# Interface substitutions in a minibinder against a DUF3768 protein

Target, a DUF3768 domain-containing protein from Alphaproteobacteria: MTSREDVLVIRRLNDELRQKCRDGRVLITQGVLSLPQDLIRKVLTAIEAFDTFTPDNDPYGEHDFGSVKVDGTLVFWKIDYYDRTMEAGSPDPSDPDVTTRVLTIMLAEEY

Starting minibinder, 72 residues: LEEFLEKMGDNFGILANASDVPEFKDDDYYVLLSKLNGKYFVALMDKETFEIDESTLREITKKEMIEYLKQI

Co-folded model of the target and the binder:
């Protein structure tokens, strides 16, 4: 089980990736790329600014998943933790030296 | 990395800080790497507005895409 200290480190790393594209990869799916350019910009802005985590939608406190609804379009974002070779899950998501963090931005129907 | 690209299918984008890519090295931009219907592209995107700078958009090879992915 991840310790409370590890959860806070994971949260910080996840927030840095979502807000600043730091120390990870931000992946944009086909559905999102197919949206009008103005809507893509609004979606990315909304995800960068997302702060409505609750015990119901973020029960472990990692800030690793959320949704935004922009002009009627529902978009999900999710952070997954891989090892550095991306062949398996990370051995320690709190350690960026052994983790490749991937934020995926996708339409709700692509989830 | 090549297996990752195969898994992602025909259309996707990847954002990273342009400051992490020596070719661009600019704190004011993201770099957008994309695959669109069998072709690969690179462009810069303004960090504040998320607008693509059309003057930087160019088609790249799969080999160049892999090289960019190694840098980010």
């Amino acid at each position: 089980m991840t310790s409370r200290e590890d959860v806070l480190v994971i949260r910080r790393l996840n927030d840095e990736l979502r807000q600043k594209c730091r120390d990870g990869r931000v992946l944009i799916t086909q559905g999102v790329l197919s949206l009008p350019q103005d809507l893509i910009r609004k979606v990315l802005t909304a995800i960068e600014a997302f702060d409505t985590f609750t015990p119901d939608n973020d029960p472990y406190g990692e800030h690793d998943f959320g949704s935004v609804k922009v002009d009627g379009t529902l978009v999900f974002w999710k952070i997954d933790y891989y090892d550095r070779t991306m062949e398996a899950g990370s051995p320690d998501p709190s350690d960026p030296d052994v983790t490749t963090r991937v934020l995926t931005i996708m339409l709700a129907e692509e989830y | 990395l090549e297996e990752f690209l195969e898994k992602m299918g025909d259309n996707f984008g990847i954002l990273a800080n342009a400051s992490d890519v020596p070719e661009f090295k600019d704190d004011d931009y993201y770099v957008l790497l994309s695959k669109l219907n069998g072709k690969y592209f690179v462009a810069l995107m303004d960090k504040e507005t998320f607008e693509i700078d059309e003057s930087t958009l160019r088609e790249i090879t799969k080999k160049e895409m892999i090289e960019y992915l190694k840098q980010i």

The site centers on a target strand that pairs with the binder's first strand: binder L15, G13 and N11 form backbone hydrogen bonds with target V26, I28 and Q30, respectively. Binder M8 and F12 cover target L27, and binder N17 hydrogen-bonds to the backbone of target K20 and C21. Alongside, binder M45, F50 and E51 meet a target helix bearing R41, L44 and T45.

All structures and effects described here come from structure prediction, not measurement, and real binding may differ. Each candidate is built on and compared with the working design, the best so far.

## 1. N17->P

N17->P, in the binder's first strand, is predicted to be tolerated. Proline rests against target C21 but cannot donate asparagine's hydrogen bonds to the target backbone. The packing may offset that loss, and the working design keeps N17.

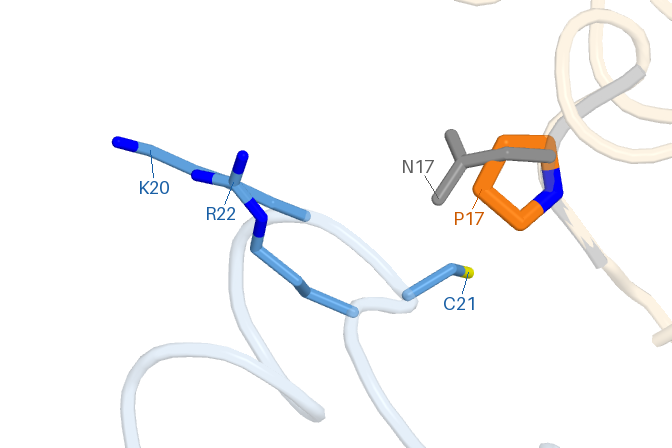
N17->P beside target K20, C21 and R22, with the old side chain gray, the new one orange and target residues blue. These views use one predicted model apiece and draw its polar contacts as dashes; the discussion ignores those that don't recur across predictions.

## 2. I14->V/L15->E

The first-strand pair I14->V/L15->E is predicted to diminish binding sharply. Binder position 14 only grazes target V26 and L27 with either residue. Binder E15 keeps the backbone bond and packing with target V26 but loses target I28. A carboxylate on this nonpolar surface is the likely cost, although the substitutions are not tested separately. Neither is kept.

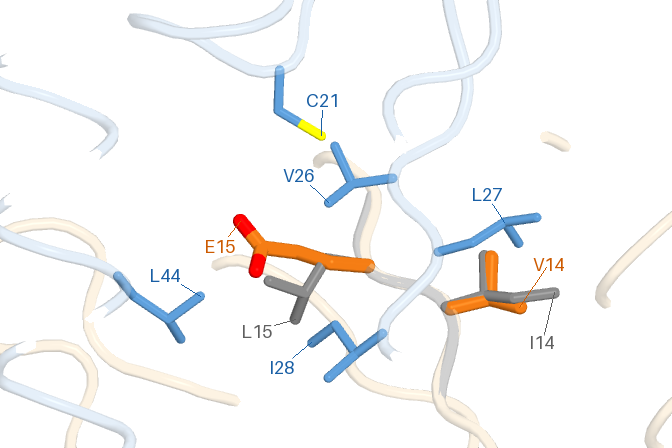
I14->V/L15->E near target V26, L27, I28 and L44.

## 3. F50->K/L57->R

In the binder's loops, F50->K/L57->R is predicted to boost binding. Binder K50 gives up phenylalanine's contact with target T45, still lies against target R41 and L44, and adds a salt bridge to target E48. Lysine plausibly suits this helix because its aliphatic stem can pack while its tip pairs with the acid. Binder position 57 has no stable target contact before or after, though a contribution cannot be excluded. Both substitutions enter the working design.

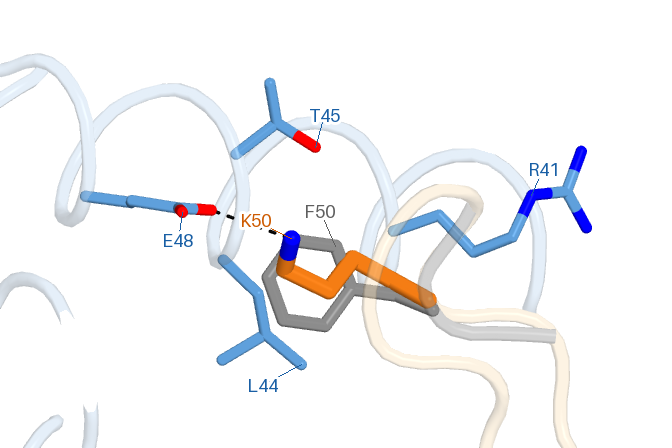
F50->K beside target R41, L44, T45 and E48.

## 4. N17->Y

N17->Y is predicted to be severely damaging. The tyrosine keeps a hydrogen bond to the backbone of target K20, packs against target K20 and R22, and hydrogen-bonds to the latter, but the bond to target C21 disappears. The contacts do not readily explain so large a drop; the bulky ring may fit poorly where compact asparagine and proline are accepted. Binder N17 stays.

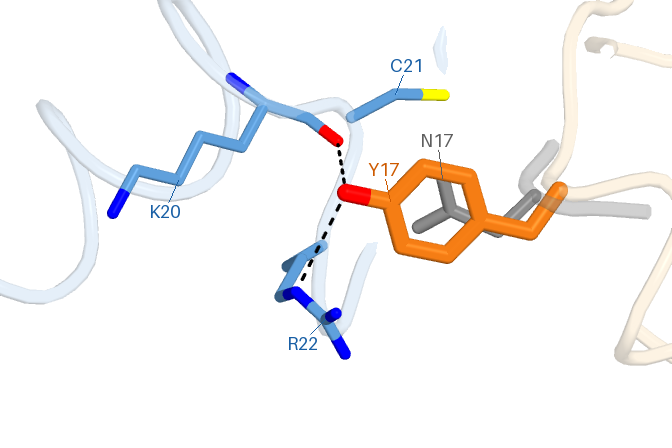
N17->Y with target K20, C21 and R22.

## 5. N11->H/L69->Y

Predicted binding is essentially unchanged by N11->H/L69->Y. Binder H11 still touches target Q30 but loses the backbone bond, and binder L15 slips off target I28. In the binder's second helix, Y69 turns a glancing contact with target R25 into packing and a hydrogen bond, and the backbone of binder I72 also bonds to that arginine. Gains and losses may cancel, and the working design stands.

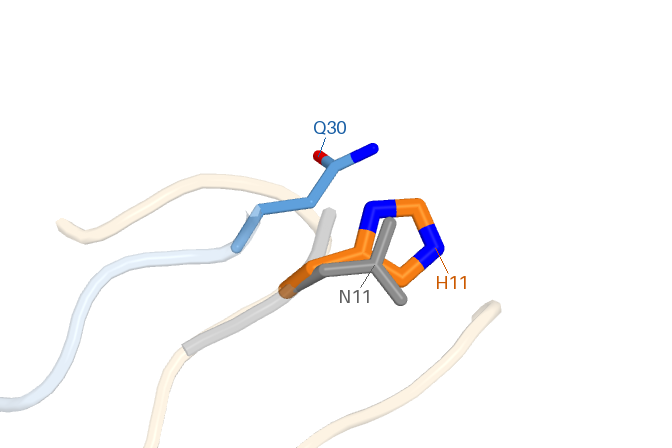
N11->H next to target Q30.

## 6. N11->D

N11->D is predicted to be neutral. Aspartate preserves both the backbone bond and the packing with target Q30, as might be expected from a residue of similar shape. A new bond from the backbone of binder L69 to target R25 brings no evident benefit, and the candidate is set aside.

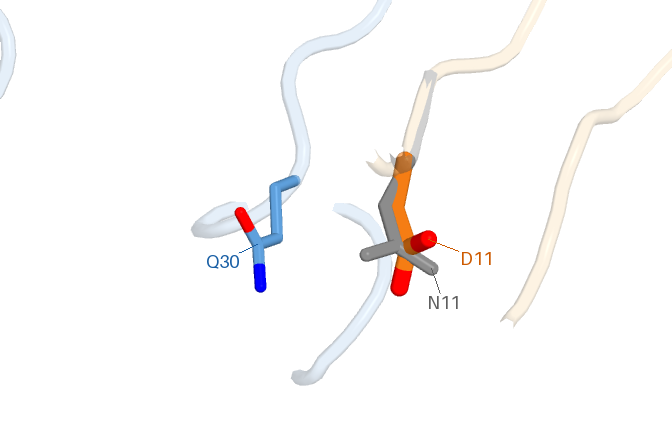
N11->D next to target Q30.

## 7. L36->K

In the binder's second strand, L36->K is predicted to be tolerated. Leucine only brushes target L33 and lysine makes no lasting contact, so there is probably little to lose. The backbone of binder L69 again bonds to target R25. The working design retains L36.

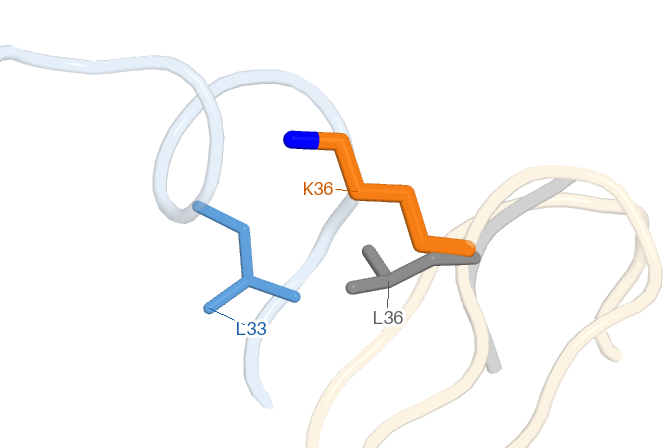
L36->K near target L33.

## 8. G13->A

G13->A, in the binder's first strand, is predicted to be advantageous. The backbone bond to target I28 persists while the added methyl group reaches target L33, and binder N17 gains packing against target C21. Alanine probably covers nonpolar surface that glycine leaves open, and it may also make the strand less flexible. It is carried forward.

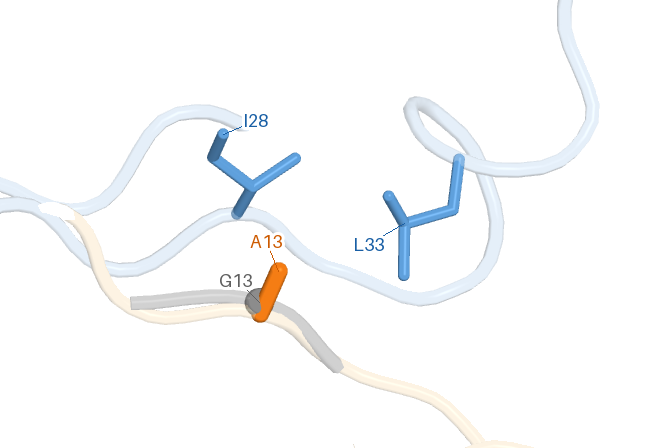
G13->A with target I28 and L33.

## 9. A13->L

A13->L is predicted to leave binding about the same. Leucine keeps the backbone bond and packs against target I28 as well as L33. Elsewhere, the backbones of binder L1 and I72 bond to target T85 and R84's neighbor in the site, R25, respectively. A methyl group apparently supplies most of the benefit available here, and the working design keeps A13.

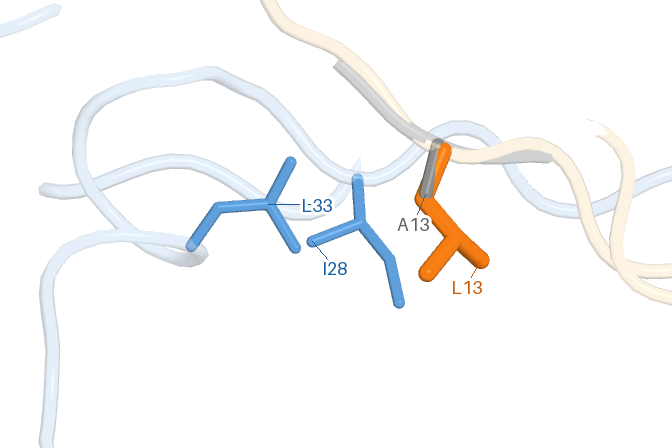
A13->L with target I28 and L33.

## 10. F12->D

A large loss of binding is predicted for F12->D. The aspartate still touches target L27, reaches target T29 and bonds to the backbone of target Q30, while binder N11 loses a hydrogen bond to that glutamine. A small charged group is probably a poor replacement for an aromatic ring over leucine. The candidate is dropped.

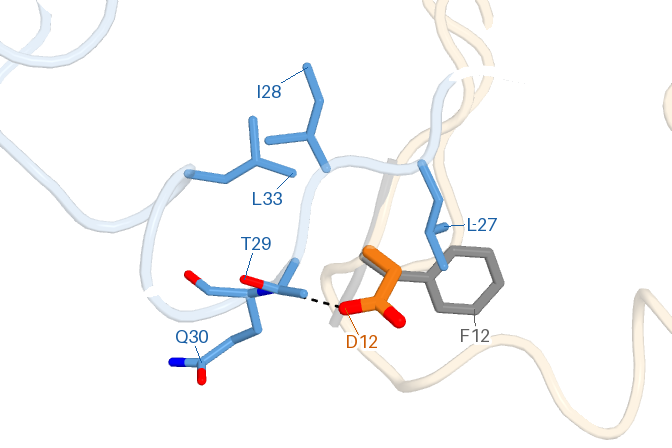
F12->D among target L27, T29 and Q30.

## 11. D10->L/A13->G

D10->L/A13->G is predicted to diminish binding. Binder loop position 10 loses its faint contact with target Q30, and glycine at binder position 13 no longer reaches target L33. Also lost are a hydrogen bond from binder N11 to target Q30 and the packing of binder F12 and N17 against target L27 and C21, although binder F4 gains target L27. Given candidate 8, the missing methyl group is the likelier cause. Neither substitution is adopted.

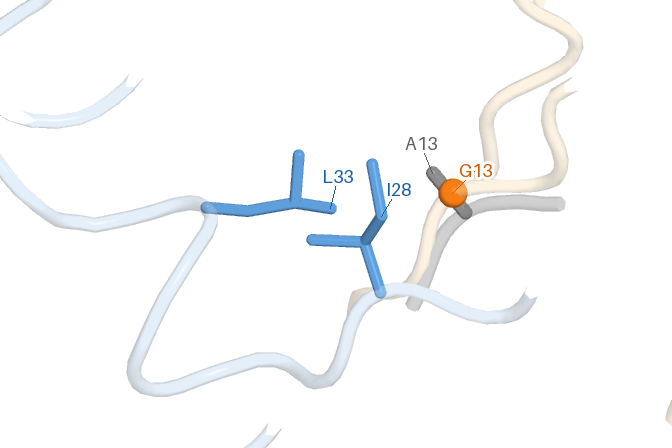
A13->G with target I28 and L33.

## 12. F12->I/I14->W

Together, F12->I/I14->W are predicted to be damaging. Both new side chains lie against target L27, but binder L15 loses target I28 and binder N17 loses its packing with target C21. The redistributed bulk may displace the rest of the strand, though neither substitution can be singled out. The working design is unchanged.

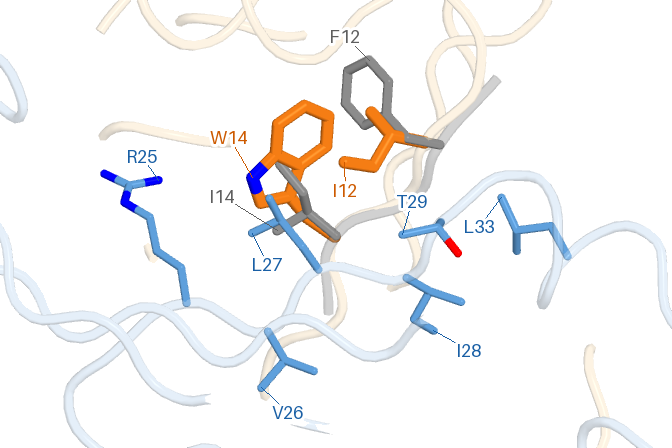
F12->I/I14->W along target R25, V26, L27 and I28.

## 13. K50->N

K50->N is predicted to diminish binding. Asparagine maintains the packing against target R41 and L44 but exchanges the salt bridge with target E48 for a hydrogen bond to target T45. This suggests that the charge pair contributes to the gain in candidate 3. Binder K50 remains.

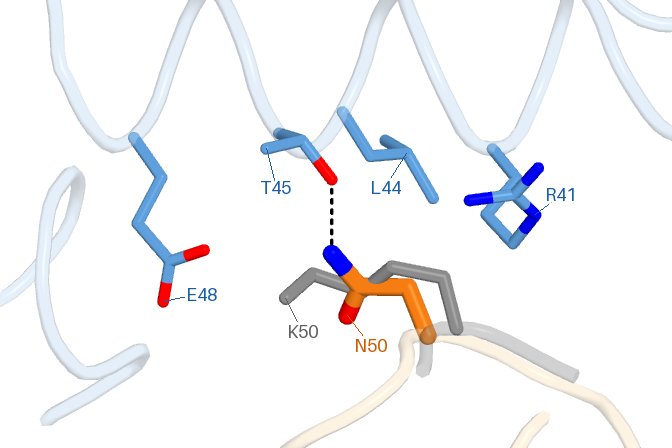
K50->N beside target R41, L44, T45 and E48.

## 14. A16->L

A boost in binding is predicted for A16->L in the binder's first strand. Alanine scarcely reaches target C21 and G24, whereas leucine packs against target R25, plausibly along its aliphatic stem. Binder L1 gains a backbone bond with target T85, and binder F4 and A13 gain packing with target Y82 and I28, respectively. Binder N17 loses its bond to target C21, so that bond appears dispensable. L16 joins the working design.

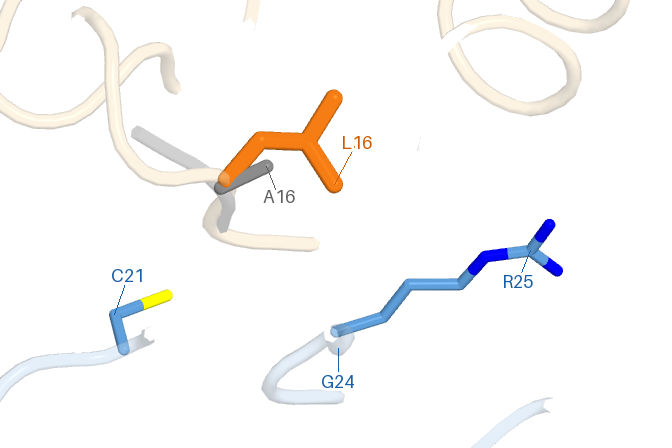
A16->L near target C21, G24 and R25.

## 15. M8->R

In the binder's first helix, M8->R is predicted to be tolerated. Arginine lies against target L27 as methionine does, probably because its long stem offers similar nonpolar surface. The working design keeps M8.

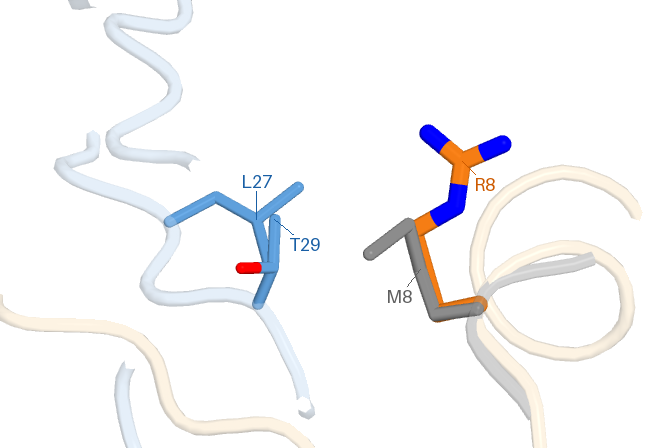
M8->R near target L27 and T29.

## 16. F12->D/L36->F

F12->D/L36->F is predicted to be strongly damaging. Binder D12 leaves target L27 for target T29 and the Q30 backbone, while binder F36 makes no stable contact. Binder F4 and M8 lose their packing with target Y82 and L27, and binder N11 loses a hydrogen bond to target Q30. New contacts from binder Y30 to target E48, and from binder K50 and E51 to target Q37, do not compensate. Candidate 10 suggests that the aspartate could account for the drop by itself. Both substitutions are discarded.

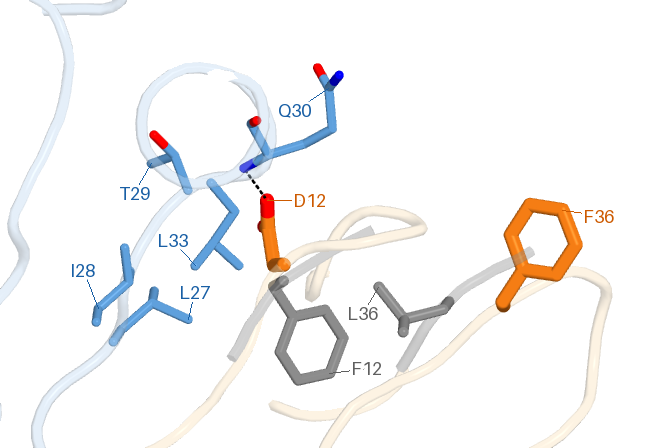
F12->D/L36->F around target L27, T29, Q30 and L33.

## 17. D10->F

No appreciable change in binding is predicted for D10->F. Either side chain only skims target Q30, and an added bond from the backbone of binder N11 to that residue has no evident effect. This loop position seems too peripheral to use an aromatic ring, and binder D10 is retained.

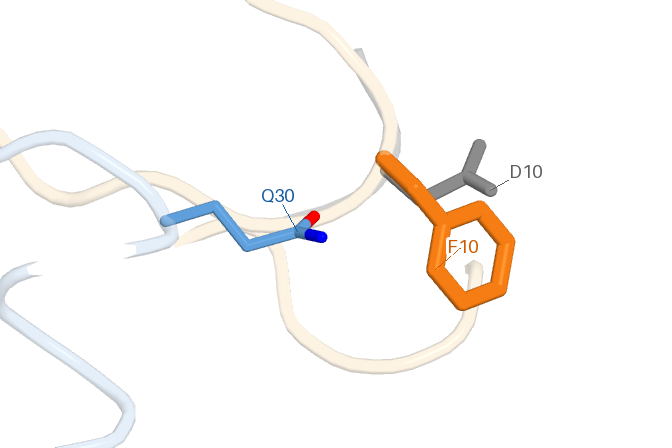
D10->F next to target Q30.

## The final design and what the target favors

Candidate 14 is the best design overall. It carries G13->A/A16->L/F50->K/L57->R and is predicted to bind far better than the starting design, with a confidently modelled interface.

Final sequence: LEEFLEKMGDNFAILLNASDVPEFKDDDYYVLLSKLNGKYFVALMDKETKEIDESTRREITKKEMIEYLKQI

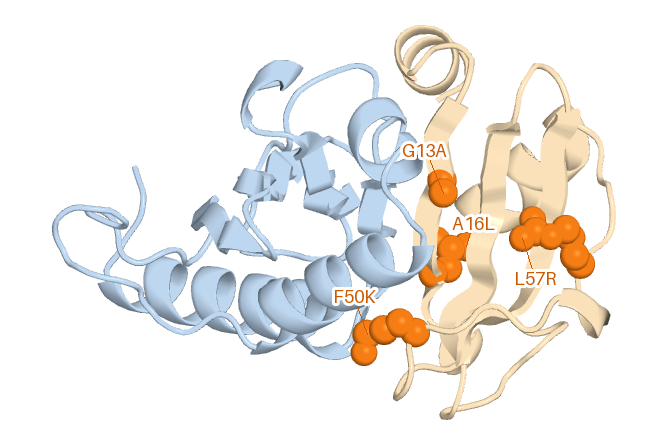
The final complex, with the target pale blue, the binder pale orange and side chains that differ from the start as orange spheres.

The predictions favor a binder strand that pairs with the backbone of target V26, I28 and Q30 and covers the adjoining surface with nonpolar side chains. On the binder, this means phenylalanine at 12 over target L27, alanine or leucine at 13 against target I28 and L33, leucine at 15 against target V26, I28 and L44, and leucine at 16 against target R25. A compact residue suits binder position 17, and lysine at binder position 50 combines packing against the target helix with a salt bridge to target E48.

Binder positions 8, 10, 11 and 36 accept some variation without predicted gain. The predictions argue against acidic residues at binder position 12 and probably 15, glycine at 13, tyrosine at 17, isoleucine at 12 combined with tryptophan at 14, and loss of the positive charge at 50.